The target was elongation factor Tu from Clostridia.

Target sequence: MDRKEIERGQVLAKPGSIKPHTKFNAEVYVLTKEEGGRHTPFFNGYRPQFYFRTTDVTGVAHLPEGVEMVMPGDNVKISIDLITPIAIEEGLRFAIREGGRTVGAGVVTGVRE

Starting nanobody, numbered sequentially along its chain: EVQLVESGGGLVQAGGSLRLSCAASGFTVSSYNMGWYRQAPGKQRVVVASIARDGDTLYPDSVKGRFTISRDNAKNTVYLQMNSLKPEDTAVYYCAKKPGGRPDRENHWGQGTQVTVSS

Predicted starting complex, target first:
Amino acid sequence: MDRKEIERGQVLAKPGSIKPHTKFNAEVYVLTKEEGGRHTPFFNGYRPQFYFRTTDVTGVAHLPEGVEMVMPGDNVKISIDLITPIAIEEGLRFAIREGGRTVGAGVVTGVRE
Amino acid sequence: EVQLVESGGGLVQAGGSLRLSCAASGFTVSSYNMGWYRQAPGKQRVVVASIARDGDTLYPDSVKGRFTISRDNAKNTVYLQMNSLKPEDTAVYYCAKKPGGRPDRENHWGQGTQVTVSS
């Protein structure tokens, strides 16, 4: 395996199992302020960090058609576009963070590209 | 025990107005974040207005300028004024008491009130 194909933050995987991706779908719970999360709703295009295993990766959350705003305490299905590829598969759990503070939790429901 | 009772829905022509009411009991509305949500057939329930404990309000762009959330603390009631209604506003509208903290992470919902906007 060529090490140049493995960048910082990518997970080394068994051959044929987990591949790097930038685009995936997820179901997310948004923590309330009482849980240490956001004080305010977020909108389409929200750009937090997505924490996978040991690595934060910046990405953009795209809300489903017709969903423009998400309040703390809600569950939502979102599409996520990461700025850097990371090893992702359906069922992988992750945190959503702002400046190292956990503001949400999610699970990958499908990979797009 | 927490109860929320929505009212004021109905059938209205496009461009019309409706005022929804959410009568709350078992808690004080000004002590919690409150929201109005809507759910169209085959779609998920989505927030269309929020009011924070301190009274600050937020709206998604699709309803901003047309919808206004407010509350009357003396009546323990939350309102949604909906102006310039469009057919795409057709949905069941729900009032929600947002979680205030543990032990659970659930919204408390009313039964919902149907709003139908005809062209």

Every structure and binding outcome here was predicted by computation, not measured.

## Candidate 1

The first mutation was K to L at position 98, in the binder's CDR3. K98 had packed on target M71, hydrogen-bonded to the P72 backbone and formed a salt bridge with D74. The mutant was predicted to bind more loosely, so the starting design remained the incumbent. L98 made no steady contact, and binder S50 lost its packing on M71. Surrendering these contacts with nothing in return probably caused the drop.

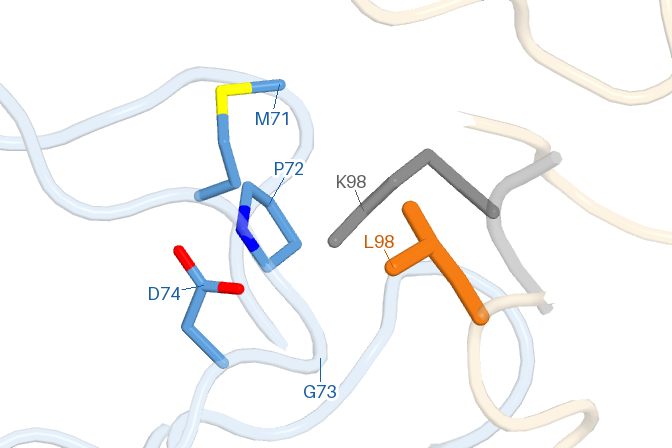
K to L at position 98, with the old side chain gray, the new one orange, and target M71, P72, G73 and D74 blue. Only one of the repeated predictions is pictured each time, with dashes for its possible hydrogen bonds; the discussion ignores those that don't recur across predictions.

## Candidate 2

This candidate combined D to L at position 56, in CDR2, with G to R at position 100, in CDR3. D56 had no steady contact, and G100 only grazed target E34. The variant was predicted to perform worse than the incumbent and was dropped. It could not be placed reliably on the target, so no contacts explained the result.

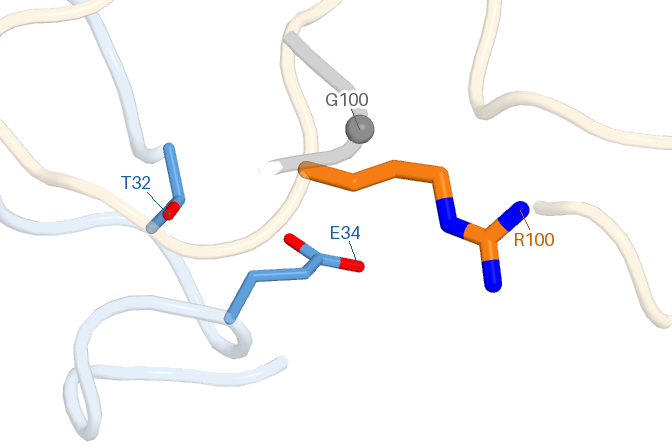
G to R at position 100, overlaid on the earlier pose near target T32 and E34.

## Candidate 3

Next came P to K at position 99, whose proline had packed against target T32. In the model, the mutation seemed unfavorable to binding, and it was discarded. No dependable pose emerged. Proline's ring may have helped to shape CDR3 as well as supplying a contact.

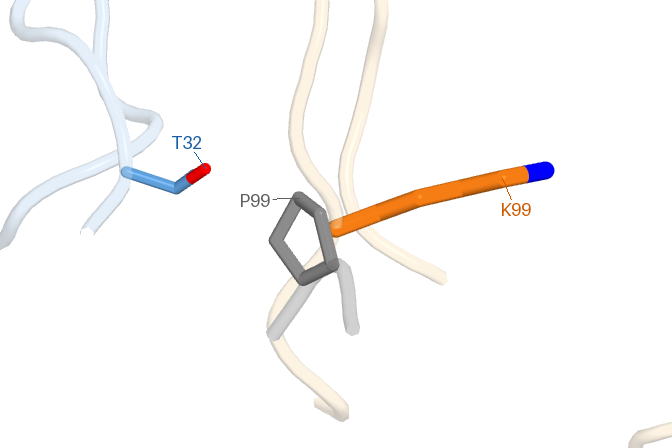
P to K at position 99, overlaid on the earlier pose beside target T32.

## Candidate 4

G to R at position 100 was tried alone, replacing the glycine that grazed target E34. For predicted binding it was beneficial, and this candidate became the incumbent. R100 packed on E34, while binder R102 gained a backbone hydrogen bond with target E35. A long, positive side chain plausibly suited these helical glutamates. By comparison, the leucine at position 56 was the likely liability in candidate 2.

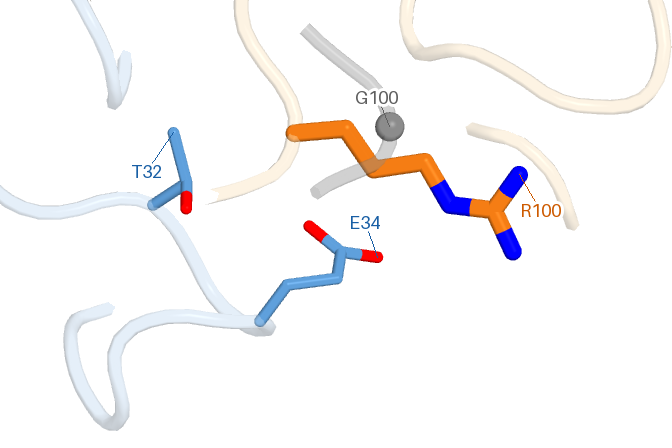
G to R at position 100, with target T32 and E34.

## Candidate 5

K to S at position 98 was paired with N to H at position 107. In the incumbent, K98 packed on target M71 and G73 and formed a salt bridge with D74, to which binder N107 hydrogen-bonded. The variant's modeled association was favored over the incumbent's, and both mutations were kept.

S98 made no steady contact, but H107 preserved the bond to D74. Binder L58 gained packing on M71, and binder D61 and R100 gained backbone hydrogen bonds with target E68 and T32, respectively, although both contacts acquired in candidate 4 disappeared. This rearrangement may have compensated for the lysine; neither mutation could be credited alone.

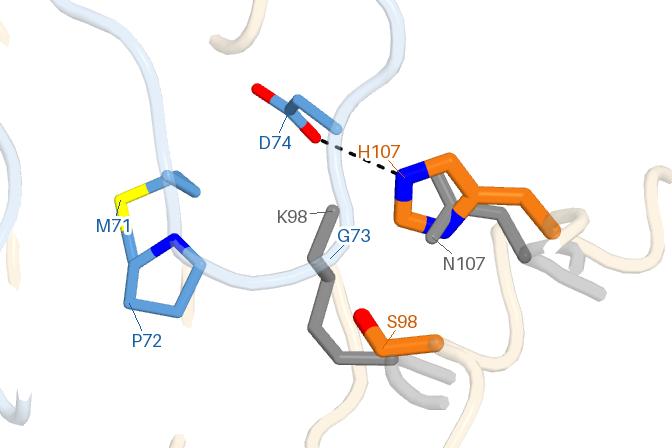
K to S at position 98 and N to H at position 107, with target M71, G73 and D74.

## Candidate 6

A to F at position 52 altered a CDR2 residue with no steady target contact. Predicted binding went down sharply, and the incumbent stood. The complex could not be modeled confidently; perhaps there was too little room for an aromatic ring.

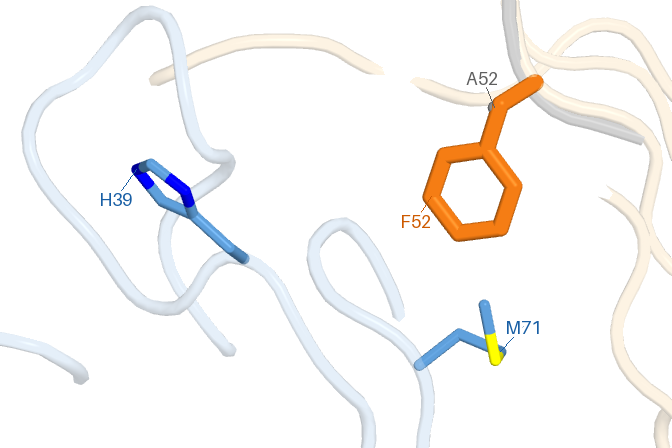
A to F at position 52, overlaid on the earlier pose near target H39 and M71.

## Candidate 7

P to R at position 99 accompanied R to N at position 102. P99 now rested on target G73, and R102 brushed target E35. This sequence was predicted to bind far more loosely and was dropped. No reliable pose was found. As in candidate 3, losing the proline may have unsettled the loop, though the second mutation could have contributed.

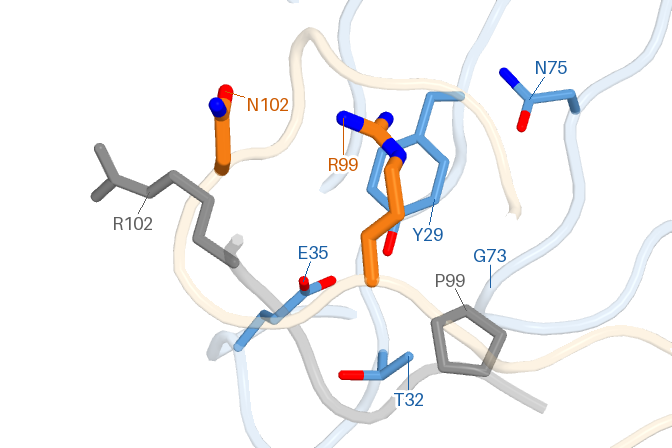
P to R at position 99 and R to N at position 102, with target T32, E35 and G73.

## Candidate 8

R to F at position 105 replaced a CDR3 arginine that packed on target Y29, formed a salt bridge with E35 and made a backbone hydrogen bond with N75. In the prediction, the variant performed far worse than the incumbent, which was retained. Its placement was uncertain, but phenylalanine's inability to pair with a glutamate was a likely cause.

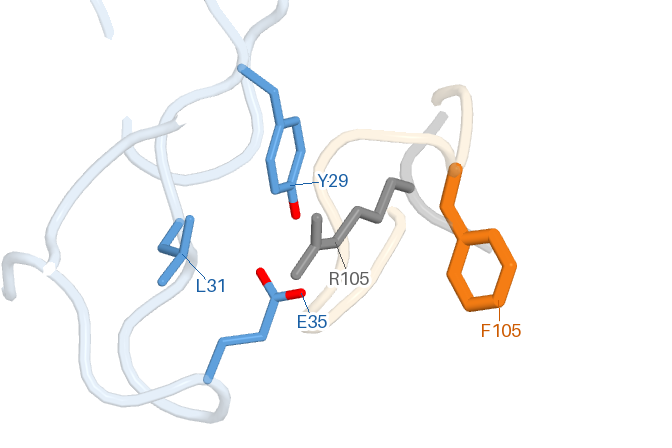
R to F at position 105, overlaid on the earlier pose near target Y29, L31 and E35.

## Candidate 9

Here R to P at position 53, in CDR2, joined R to F at position 105. The arginines had formed salt bridges with target E34 and E35, respectively. The pair seemed strongly unfavorable to predicted binding and was discarded.

The pose shifted: P53 packed on E34, and F105 only skimmed target N75. New contacts formed with target T32, K33 and D74, but binder Q44, V47 and L58 lost their packing on V67, M69 and P41, respectively. Removing both salt bridges probably loosened the original arrangement.

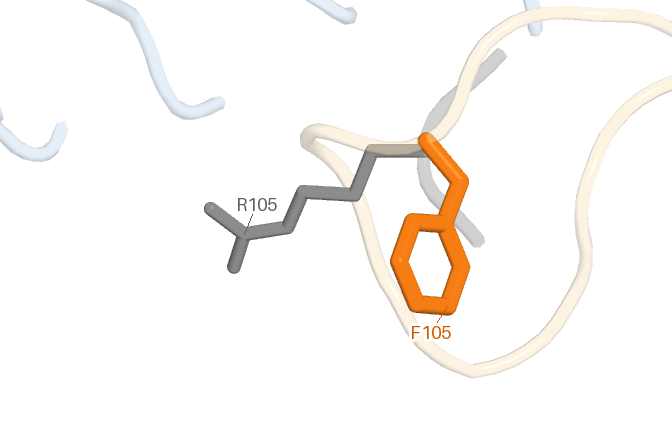
R to F at position 105, with the old binder overlaid on the new pose and no target residue near enough to draw.

## Candidate 10

L to F at position 58, in CDR2, was combined with R to L at position 102. L58 had packed on target P41 and M71, while R102 lightly touched E35. The combination was beneficial for predicted binding and became the incumbent.

F58 covered target T40, P41, M69 and M71, and L102 made a backbone hydrogen bond with E35. Binder R100 regained packing on E34, and H107 added packing on D74. The broad ring plausibly fitted the proline and methionine surface better, although its effect was not isolated.

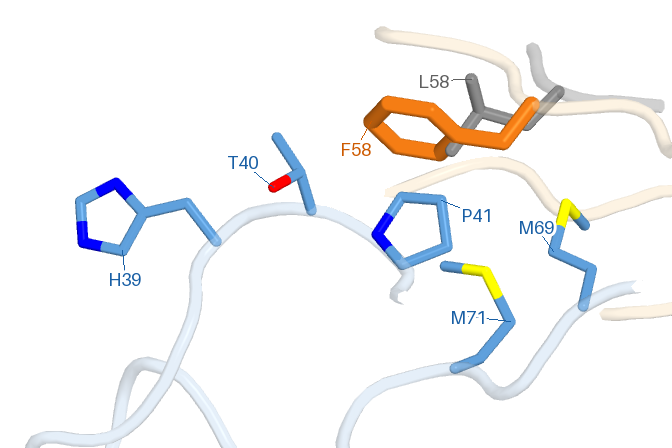
L to F at position 58, with target T40, P41, M69 and M71.

## Candidate 11

R to L at position 100 came with G to V at position 101. R100 had packed on target E34 and made a backbone hydrogen bond with T32; G101 grazed Y29, T32 and E35. Modeled association was strongly disfavored relative to the incumbent, which stayed. Without a trustworthy pose, lost charge and a crowded loop both remained possible explanations.

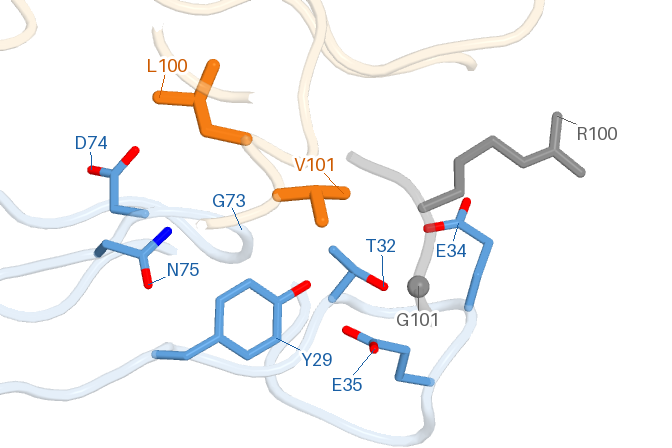
R to L at position 100 and G to V at position 101, overlaid on the earlier pose near target Y29, T32, E34 and E35.

## Candidate 12

The mutations were R to K at position 100 and R to W at position 105. R100 had contacted target T32 and E34, and R105 had contacted Y29 and E35. Computed binding went down steeply, and neither was kept. K100 retained the T32 backbone bond and W105 packed on Y29, but the E34 packing and E35 salt bridge vanished, suggesting that engaging the glutamates mattered.

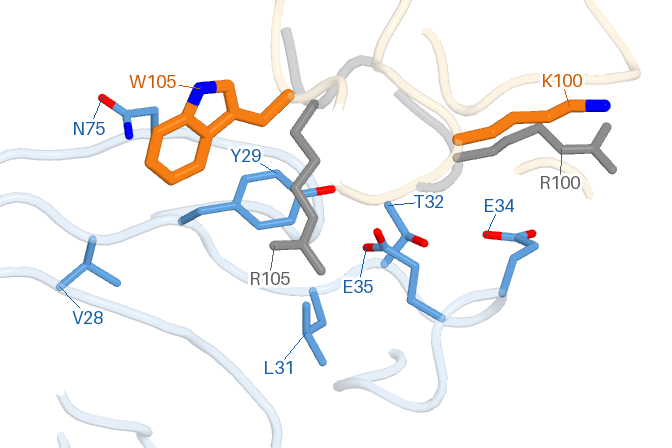
R to K at position 100 and R to W at position 105, with target Y29, T32, E34 and E35.

## Candidate 13

D to E at position 56 was paired with R to G at position 100. D56 had no steady partner, whereas R100 engaged target T32 and E34. The sequence was predicted to bind more loosely and was set aside. E56 also lacked a partner, and G100 merely brushed E34. Given candidate 4, losing the arginine was the likelier cause.

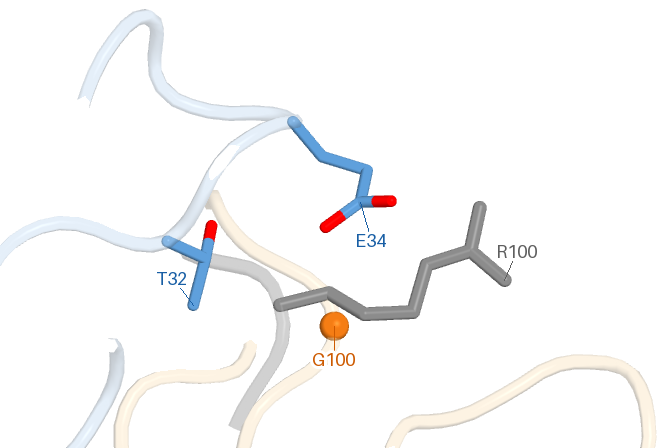
R to G at position 100, with target T32 and E34.

## Candidate 14

R to N at position 100 accompanied L to R at position 102. The old residues had made backbone hydrogen bonds with target T32 and E35, respectively, and R100 had packed on E34. The variant was predicted to perform far worse than the incumbent and was dropped. N100 and R102 made only glancing contacts, which probably weakened CDR3's hold on this stretch.

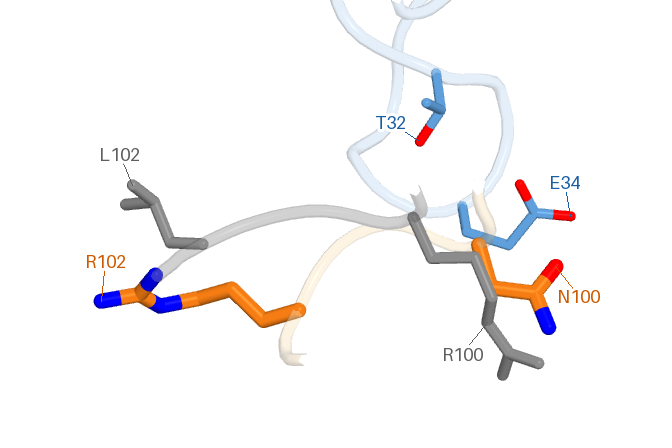
R to N at position 100 and L to R at position 102, with target T32 and E34.

## Candidate 15

F to Y at position 58 was tested with G to A at position 101. F58 had covered target T40, P41, M69 and M71, and G101 had skimmed Y29, T32 and E35. The pair appeared strongly unfavorable to modeled binding and was discarded. Y58 kept the same partners, and A101 grazed T32, E34 and E35, so the contacts did not explain the large loss.

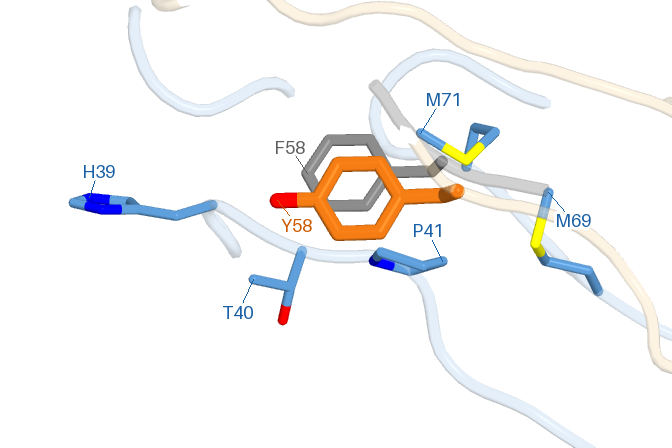
F to Y at position 58, with target T40, P41, M69 and M71.

## Candidate 16

S to V at position 50, in CDR2, was combined with R to I at position 105. S50 had packed on target M71; R105 had packed on Y29 and paired with E35. For predicted binding, the combination was highly detrimental, and the incumbent stood. No credible pose emerged. Losing the salt bridge was again a plausible cause, though the valine could have contributed.

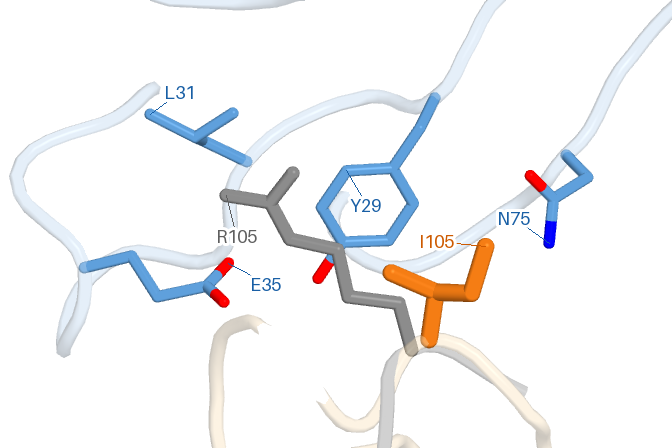
R to I at position 105, with target Y29, E35 and N75.

## The resulting design

Candidate 10 was the best overall and was predicted to bind far better than the starting nanobody, through a confidently modeled interface. Its new residues were F58, S98, R100, L102 and H107.

Final sequence: EVQLVESGGGLVQAGGSLRLSCAASGFTVSSYNMGWYRQAPGKQRVVVASIARDGDTFYPDSVKGRFTISRDNAKNTVYLQMNSLKPEDTAVYYCAKSPRGLPDREHHWGQGTQVTVSS

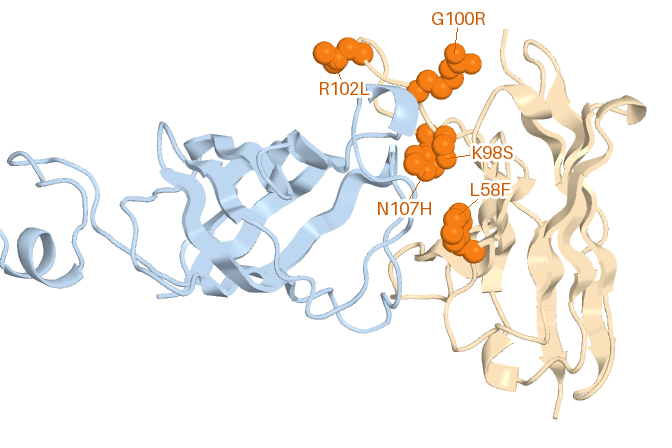
The final complex, with the target pale blue, the binder pale orange and side chains that differ from the start as orange spheres.

The predictions favored arginines facing the target's acidic helix: binder R53 and R100 against E34, and R105 against E35 and nearby Y29. They also favored largely nonpolar packing over target P41, V67, M69 and M71, supplied by binder F58, V46, V47 and P60 with help from Q44 and S50. Hydrogen bonds from binder Y37 and H107 to target D74, and from S62 to E68, completed the interface, alongside backbone bonds at positions 100 and 102.

The predictions argued against replacing binder R100, R105 or P99, and against phenylalanine at position 52 or leucine at 56 or 98. Tyrosine at 58 and larger residues at 101 also warranted caution, although they were tested only alongside other mutations.